A glutamine, able both to donate and to accept hydrogen bonds, sits near the end of a helix in Integrator complex subunit 4 from Panpulmonata. The surface around it is the site for a nanobody. All structures and outcomes here are computed, so they are plausible predictions that no experiment has checked.

Target, possibly one domain of the protein: MAAKLKKRALAEFSYVVTEEPPQPVKKLRLIHQATPPVISLNLSSSNSPQETIFLLCKLEESMPIDKEGAEGIYNELVEHLIGERDSIVRCKIISLFARLALVPGFNTQLLADDLLNRLNSETSHKVLSQMLVSAKTVSQMFSPSSPYIQRFMRAAFKNVSNSDHQVRKSCLQLIGCLASCEQQRKDTPASPDWPVSIQEVLTRYISDEDPRVRCSAFEAMACII

Starting nanobody: QVQLVESGGGLVQAGGSLRLSCAASGSISMSNPMGWYRQAPGKQRELVATILRGGHIIYADSVKGRFTISRDNAKNTVYLQMNSLKPEDTAVYYCRHEHNDGESNYDYWGQGTQVTVSS

In silico complex, binder last:
């Protein structure tokens, strides 16, 4: 019963709505305000986490959007997060941030700054783990020489000793991704000053109590080569 | 600076296949994101598939299982294999290379190649 209901819920959340063209006639003039019909799914009108998730899935399905639409969606998502207590809803919103970074012209630096700030204050292990997953995707959009590579690495080091195995795993995956950027910079002037050896940090987690964390530590070590 | 040249578009019947190529030249780093976007008449330009730094691939839901993006770093070329084509795949397909140094985001676009899928 539960597994069957879970599959149905997942199918509904992944459903791609093939609605009529959202704005067939007035797209050019409405692009700067083109998101009101889509964004006006009005997350604030939701009465339950399940309804909010449904609205977020419909918003996700209504992509693609232009830069201005992505900015509008981002602002609505950030506003909703202020009062949202449900960790599943918060995780979904954080995952959508990575989707927005794929929109041409979207301000990826703003998103990276936002994620870095949220990583400092998040108390839910589930949400923190999702923030680290989204941070990995966003970090992959920056050049290896970007200052954001080091900023994300510092955030990962701060969280890698977390008591929750999913957080440790997500941190190690992020560290591995970021460490490969350091290898690509070997032919440049002196590398950024990483806090402590990356190899020393990863070595601590090869013996982690959780096998998934051990696997992620090994995979991250392979990225250093 | 960066130049992107798409090729491989054309007319094909529904159910058919096409392979797009995007050859990049100039000051390019194949470690930066590179991928495909498409724009049908009267619609917004949308993601089709992209390869991020580290090889992470993202597909639009509408093309998962039918399209495959790949990269040949030695040739500075990205490919889009499009199978089981549908009329709704009809669009101009653009190659995109993104360079983000942390202060600015530079988008480079090809001129596009037309893909037309007929019944």

Numbering is sequential along each chain. The nanobody's CDR2 loop lies against that glutamine, Gln140, while its framework meets the target's Leu102 and Pro104. All substitutions are in the nanobody.

What does P33Q/G54Y, in CDR1 and CDR2, do?

Result: Computed binding goes down. Pro33 rests on the target's Met141, whereas Gln33 hydrogen-bonds to the backbone of the target's Leu102. Tyr54 reaches the target's Gln140, Cys177 and Cys181, where glycine only grazed Gln140. The nanobody docks differently, so the new contacts may come at the cost of the original fit.

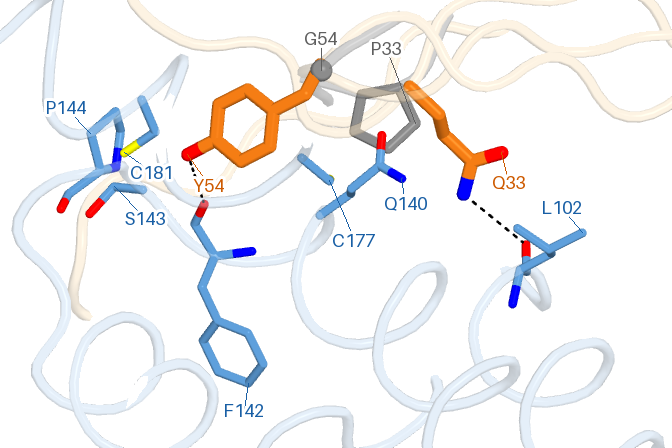
P33Q/G54Y near the target's Leu102, Gln140 and Cys177, with old side chains gray, new ones orange and target residues blue. Dashes in these pictures mark polar contacts in a single prediction; the discussion ignores those that don't recur across predictions.

How does N32S/N100D/E103L, spanning CDR1 and CDR3, fare?

Result: Computed binding goes down sharply, and no reliable pose emerges. Asn32 and Glu103 had only marginal contacts, but Asn100 hydrogen-bonded to the target's Gln109 and Ser143 and lay against Phe142. A negative charge there might be unwelcome, though any of the substitutions could be responsible.

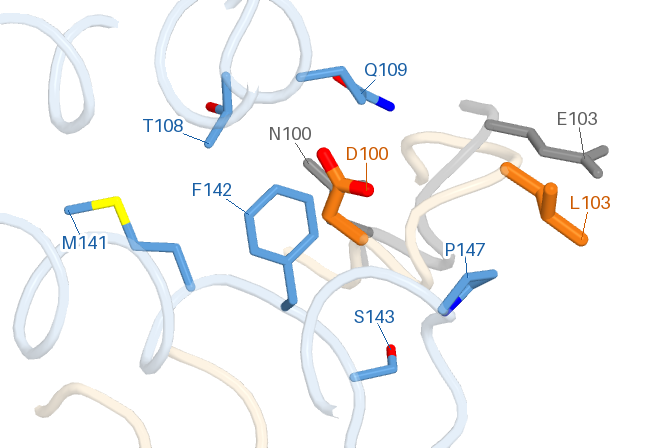
N100D and E103L laid onto the earlier pose, near the target's Gln109, Phe142 and Ser143.

What if H56G/H99Y replaces histidines in CDR2 and CDR3?

Result: Computed binding goes down. Gly56 gives up most of the histidine's contact with the target's Gln140, and Tyr99 only brushes Met141 and Ser143. The pose shifts, adding contacts at the nanobody's Thr50 and Asn100 but pulling its Glu46 off the target's Pro64. Reduced contact with Gln140 is one plausible cause.

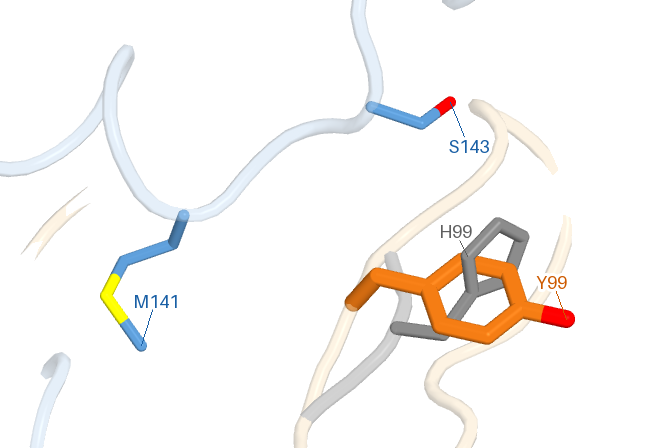
H99Y beside the target's Met141 and Ser143.

And P33L/R53S, in CDR1 and CDR2?

Result: There is a large drop in computed binding, with no dependable pose. Arg53 had hydrogen-bonded to the target's backbone at Ser139, Gln140 and Phe142 and lain against Pro144 and Cys181. Leucine stays nonpolar but lacks proline's hold on the backbone. The two effects cannot be separated.

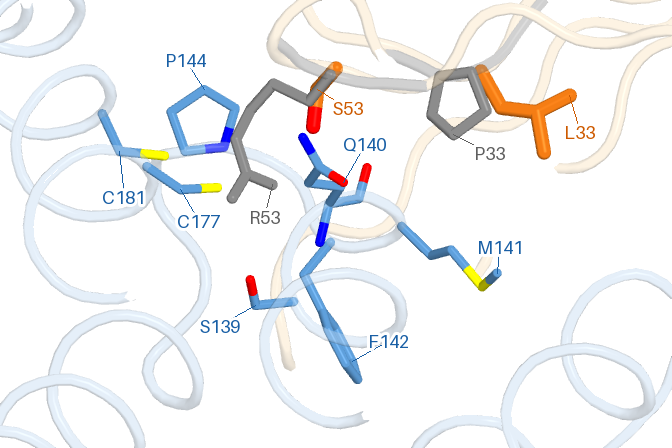
P33L/R53S laid onto the earlier pose, near the target's Gln140, Met141 and Pro144.

What comes of the larger side chains of N32Y/G102L, in CDR1 and CDR3?

Result: Computed binding goes far down, and the complex has no convincing arrangement. Asn32 skimmed the target's Ser143 and Pro144, and Gly102 skimmed its Gln109, Phe142, Ser146 and Tyr148. Light contact need not mean spare room, and the loop may also need glycine's flexibility.

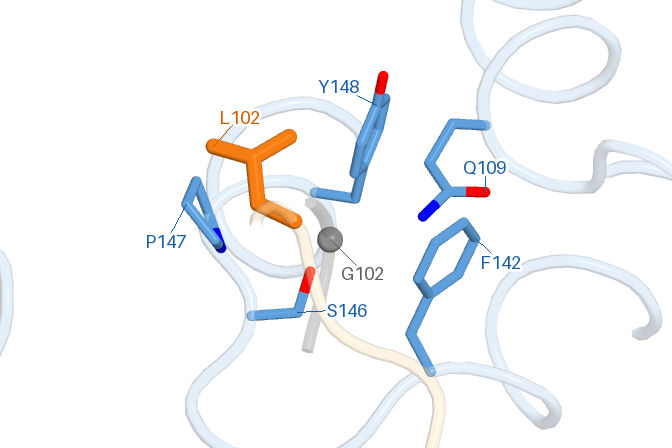
G102L laid onto the earlier pose, near the target's Gln109, Phe142 and Tyr148.

How about N100S/D107Q, both in CDR3?

Result: Computed binding goes down steeply. Ser100 still hydrogen-bonds to the target's Gln109 and Ser143 and touches Phe142, while Gln107, like the aspartate, hardly meets Pro104 and Gly105. The pose shifts and even gains hydrogen bonding, so the contacts do not explain the loss.

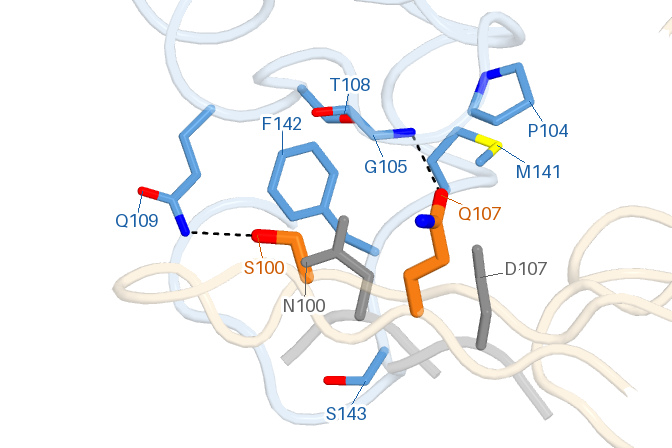
N100S/D107Q with the target's Pro104, Gln109 and Ser143.

What does S31R do alone in CDR1?

Result: It sends computed binding a long way down. Ser31 hydrogen-bonds to the target's Gln184; arginine loses that bond and leans on Pro144. As the pose shifts, the nanobody's Arg53 also loses a backbone hydrogen bond to Gln140. This spot appears to suit a short polar side chain.

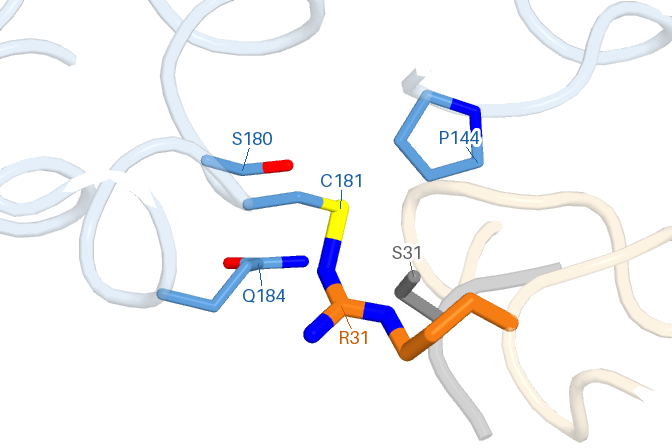
S31R near the target's Pro144 and Gln184.

What follows from L52N/D101T, in CDR2 and CDR3?

Result: Computed binding goes down heavily, leaving no trustworthy pose. Leu52 lay against the target's Gln140 and Met141, whereas Asp101 only grazed Ser143, Ser146 and Pro147. Putting a polar amide in place of leucine's nonpolar surface is a likely cost, but it is not tested alone.

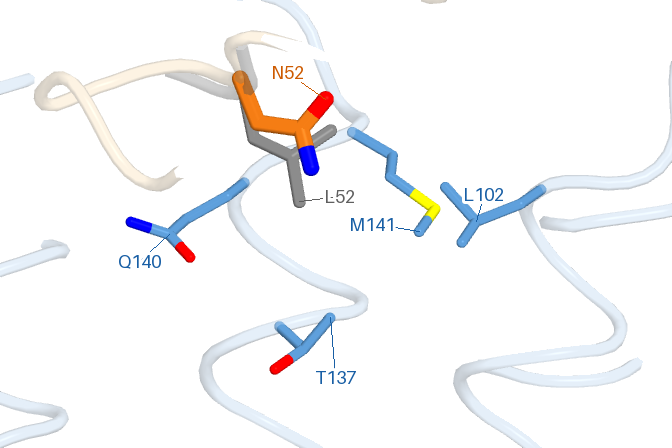
L52N laid onto the earlier pose, near the target's Gln140 and Met141.

What about R53T by itself in CDR2?

Result: Computed binding goes up, and this mutant becomes the best design so far. Threonine drops arginine's bond to the target's Ser139, but still bonds to the backbone of Gln140 and Phe142 and touches Pro144 and Cys181. Its own backbone now bonds to Gln184. The compact side chain seems to let its neighbors settle: Ser31 gains contact with the target's Pro144 and Gln184, and Leu52 with Thr137.

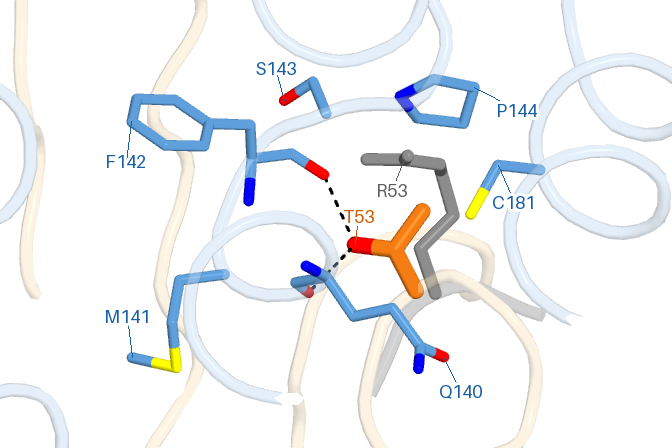
R53T among the target's Gln140, Phe142, Pro144 and Cys181.

With Thr53 in place, what does G54A/E103Y do in CDR2 and CDR3?

Result: Computed binding holds about level, and the pair is not kept. Ala54 retains the backbone bond to the target's Gln140 and adds contact with Cys177, while Tyr103 meets Pro147. The nanobody's His56 loses contact with the target's Lys136, perhaps offsetting those gains.

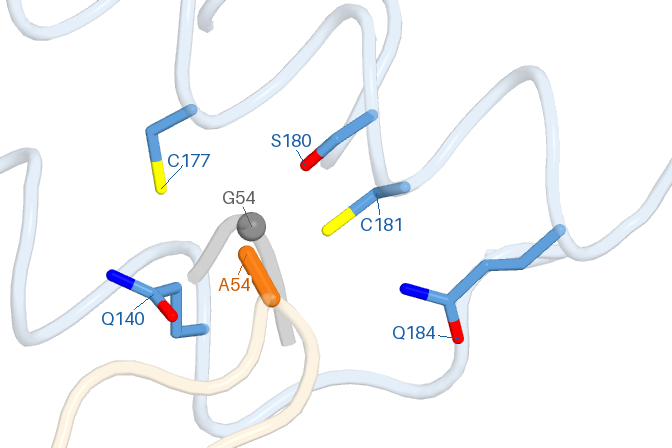
G54A beside the target's Gln140 and Cys177.

And G54A/H56T, both in CDR2?

Result: Computed binding goes up, and both substitutions carry forward. Ala54 again touches the target's Cys177. Thr56 gives up histidine's contact with Lys136, but keeps the backbone bond to Gln140 and adds one from its hydroxyl. The nanobody's Thr53 loses its bond to Gln184. Since the previous Ala54 mutant brought no gain, Thr56 is the likelier contributor, though it may need the alanine.

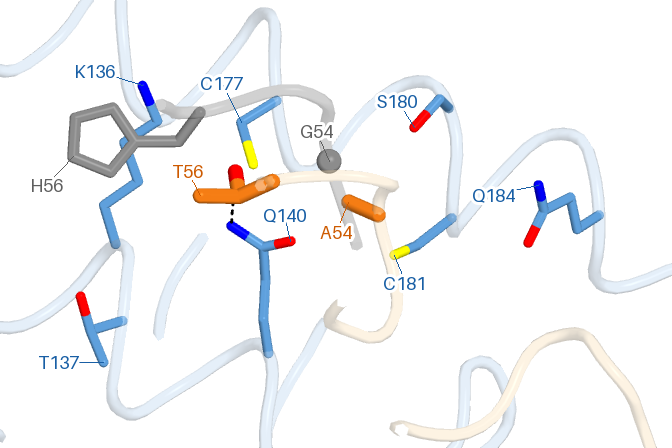
G54A/H56T near the target's Lys136, Gln140 and Cys177.

What happens when P33G/L52Y/N100S alters all three CDRs?

Result: Computed binding goes down greatly, and no pose is credible. The replaced residues touched the target's Met141 (Pro33), Thr137 and Gln140 (Leu52), and Phe142 and Ser143 (Asn100). Glycine may loosen CDR1 and tyrosine may crowd the helix, but no single cause stands out.

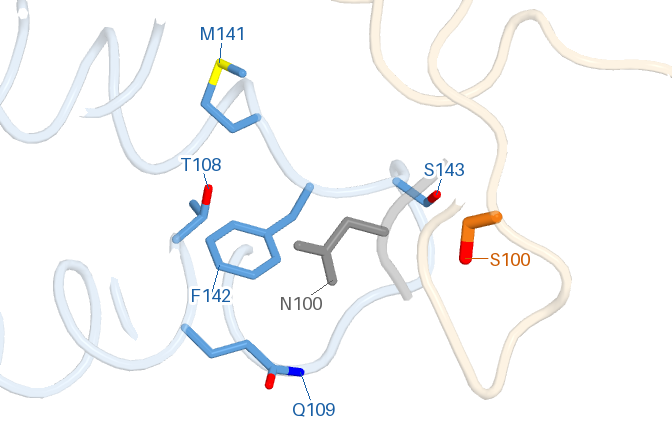
N100S laid onto the earlier pose, near the target's Phe142 and Ser143.

How does E98A/E103Y/N105Q, all in CDR3, compare?

Result: Computed binding goes up, giving a new best design so far. Asn105 had no stable contact, but the longer Gln105 hydrogen-bonds to the target's backbone at Phe106 and Thr108. Tyr103 rests on the target's Pro147, and Ala98 only brushes Met141. The nanobody's Asn32 and His99 each lose a contact with Ser143. The added reach may help, as may shedding two negative charges; the credit belongs to the set.

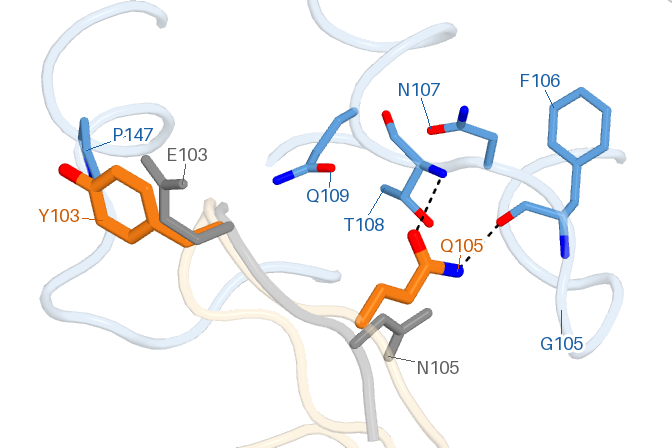
E103Y and N105Q with the target's Phe106, Thr108 and Pro147.

Does S104I, in the same loop, matter?

Result: Computed binding hardly moves, and Ser104 stays. Both side chains only graze the target's Gln109, so isoleucine probably finds little surface to bury.

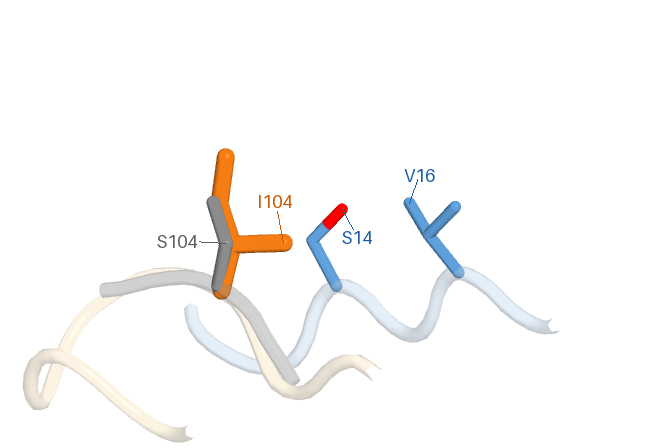
S104I with the target's Ser14 and Val16.

What does a charge in CDR3, through Q105E, do?

Result: Computed binding is about the same, so Gln105 remains. Glutamate cannot donate a hydrogen bond as the amide does. It loses the bond to the target's Phe106 but engages both the backbone and side chain of Thr108. The nanobody's Thr53 gains contacts while Gly55 loses its bond to Gln140, and these trades appear to balance.

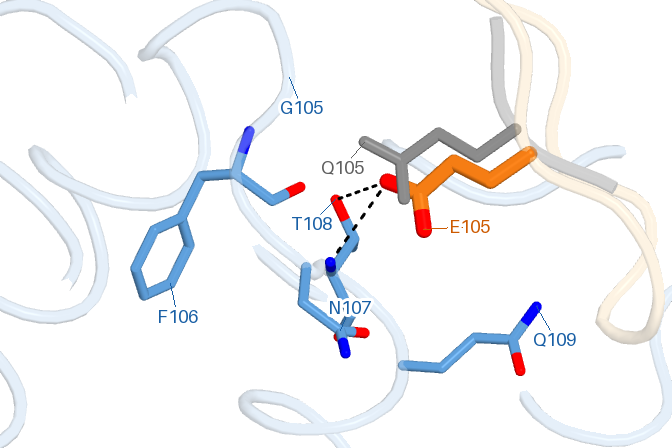
Q105E beside the target's Phe106 and Thr108.

What if Y103Q removes an aromatic ring from CDR3?

Result: Computed binding stays roughly steady, and the substitution is not adopted. Glutamine loses the contact with the target's Pro147 and merely skims Gln109, and the nanobody's Gly55 again lets go of Gln140. The ring therefore seems to contribute little.

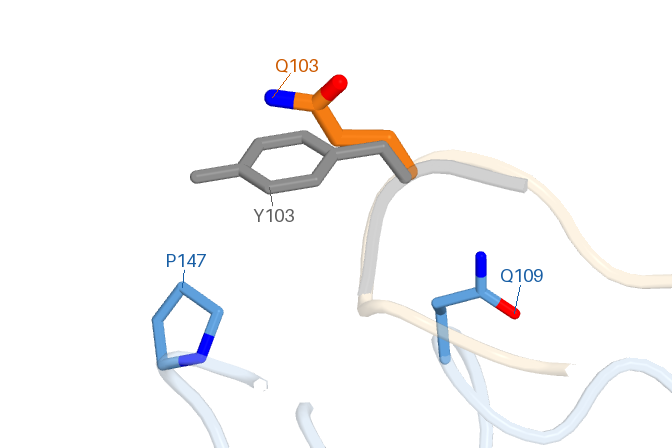
Y103Q near the target's Gln109 and Pro147.

What happens when N100G removes a CDR3 side chain?

Result: Computed binding is essentially unchanged, and Asn100 is retained. Glycine loses contact with the target's Phe142 but keeps the backbone bonds to Ser143. The nanobody's Thr53 and Tyr103 gain contacts, while Gly55 loses its bond to Gln140. The backbone seems to do the main work here, so the earlier losses with Asp100 and Ser100 may reflect those particular side chains or the accompanying substitutions.

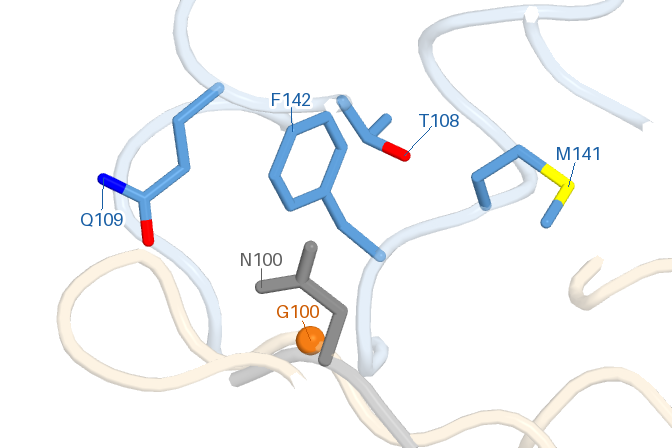
N100G near the target's Gln109 and Phe142.

The best design overall carries R53T/G54A/H56T/E98A/E103Y/N105Q. Its computed binding is far above the starting nanobody's, and its interface is predicted with confidence.

Final nanobody: QVQLVESGGGLVQAGGSLRLSCAASGSISMSNPMGWYRQAPGKQRELVATILTAGTIIYADSVKGRFTISRDNAKNTVYLQMNSLKPEDTAVYYCRHAHNDGYSQYDYWGQGTQVTVSS

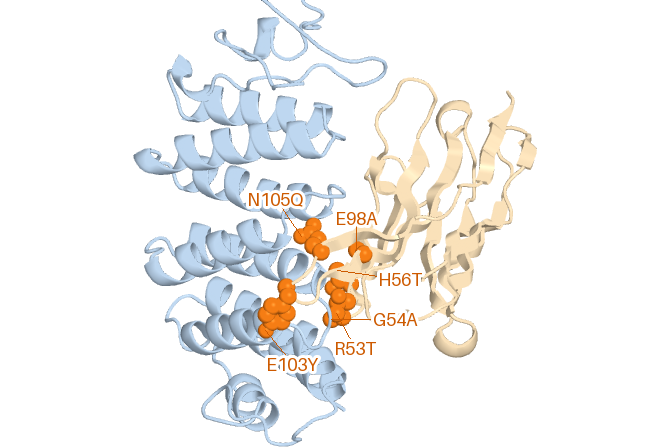
The final complex, with the target pale blue, the nanobody pale orange and the substituted side chains as orange spheres.

The predictions favor a compact CDR2 around the target's Gln140: leucine at 52, threonines at 53 and 56 supplying hydroxyl bonds, and a small residue at 54. In CDR1 they favor a short polar residue at 31, facing the target's Gln184, and proline at 33, against Met141. In CDR3 they favor a backbone at 100 that pairs with the target's Ser143, and glutamine or glutamate at 105 to reach Thr108, while 103 and 104 are more permissive. The framework's Tyr37, Arg96 and Trp109 cover the target's Pro104, but were never varied.

The clearest thing to avoid is arginine at 31. Replacing Asn32, Pro33, Leu52 or Gly102, or placing serine or aspartate at 100, also goes with lower computed binding, though each was tried only alongside other substitutions.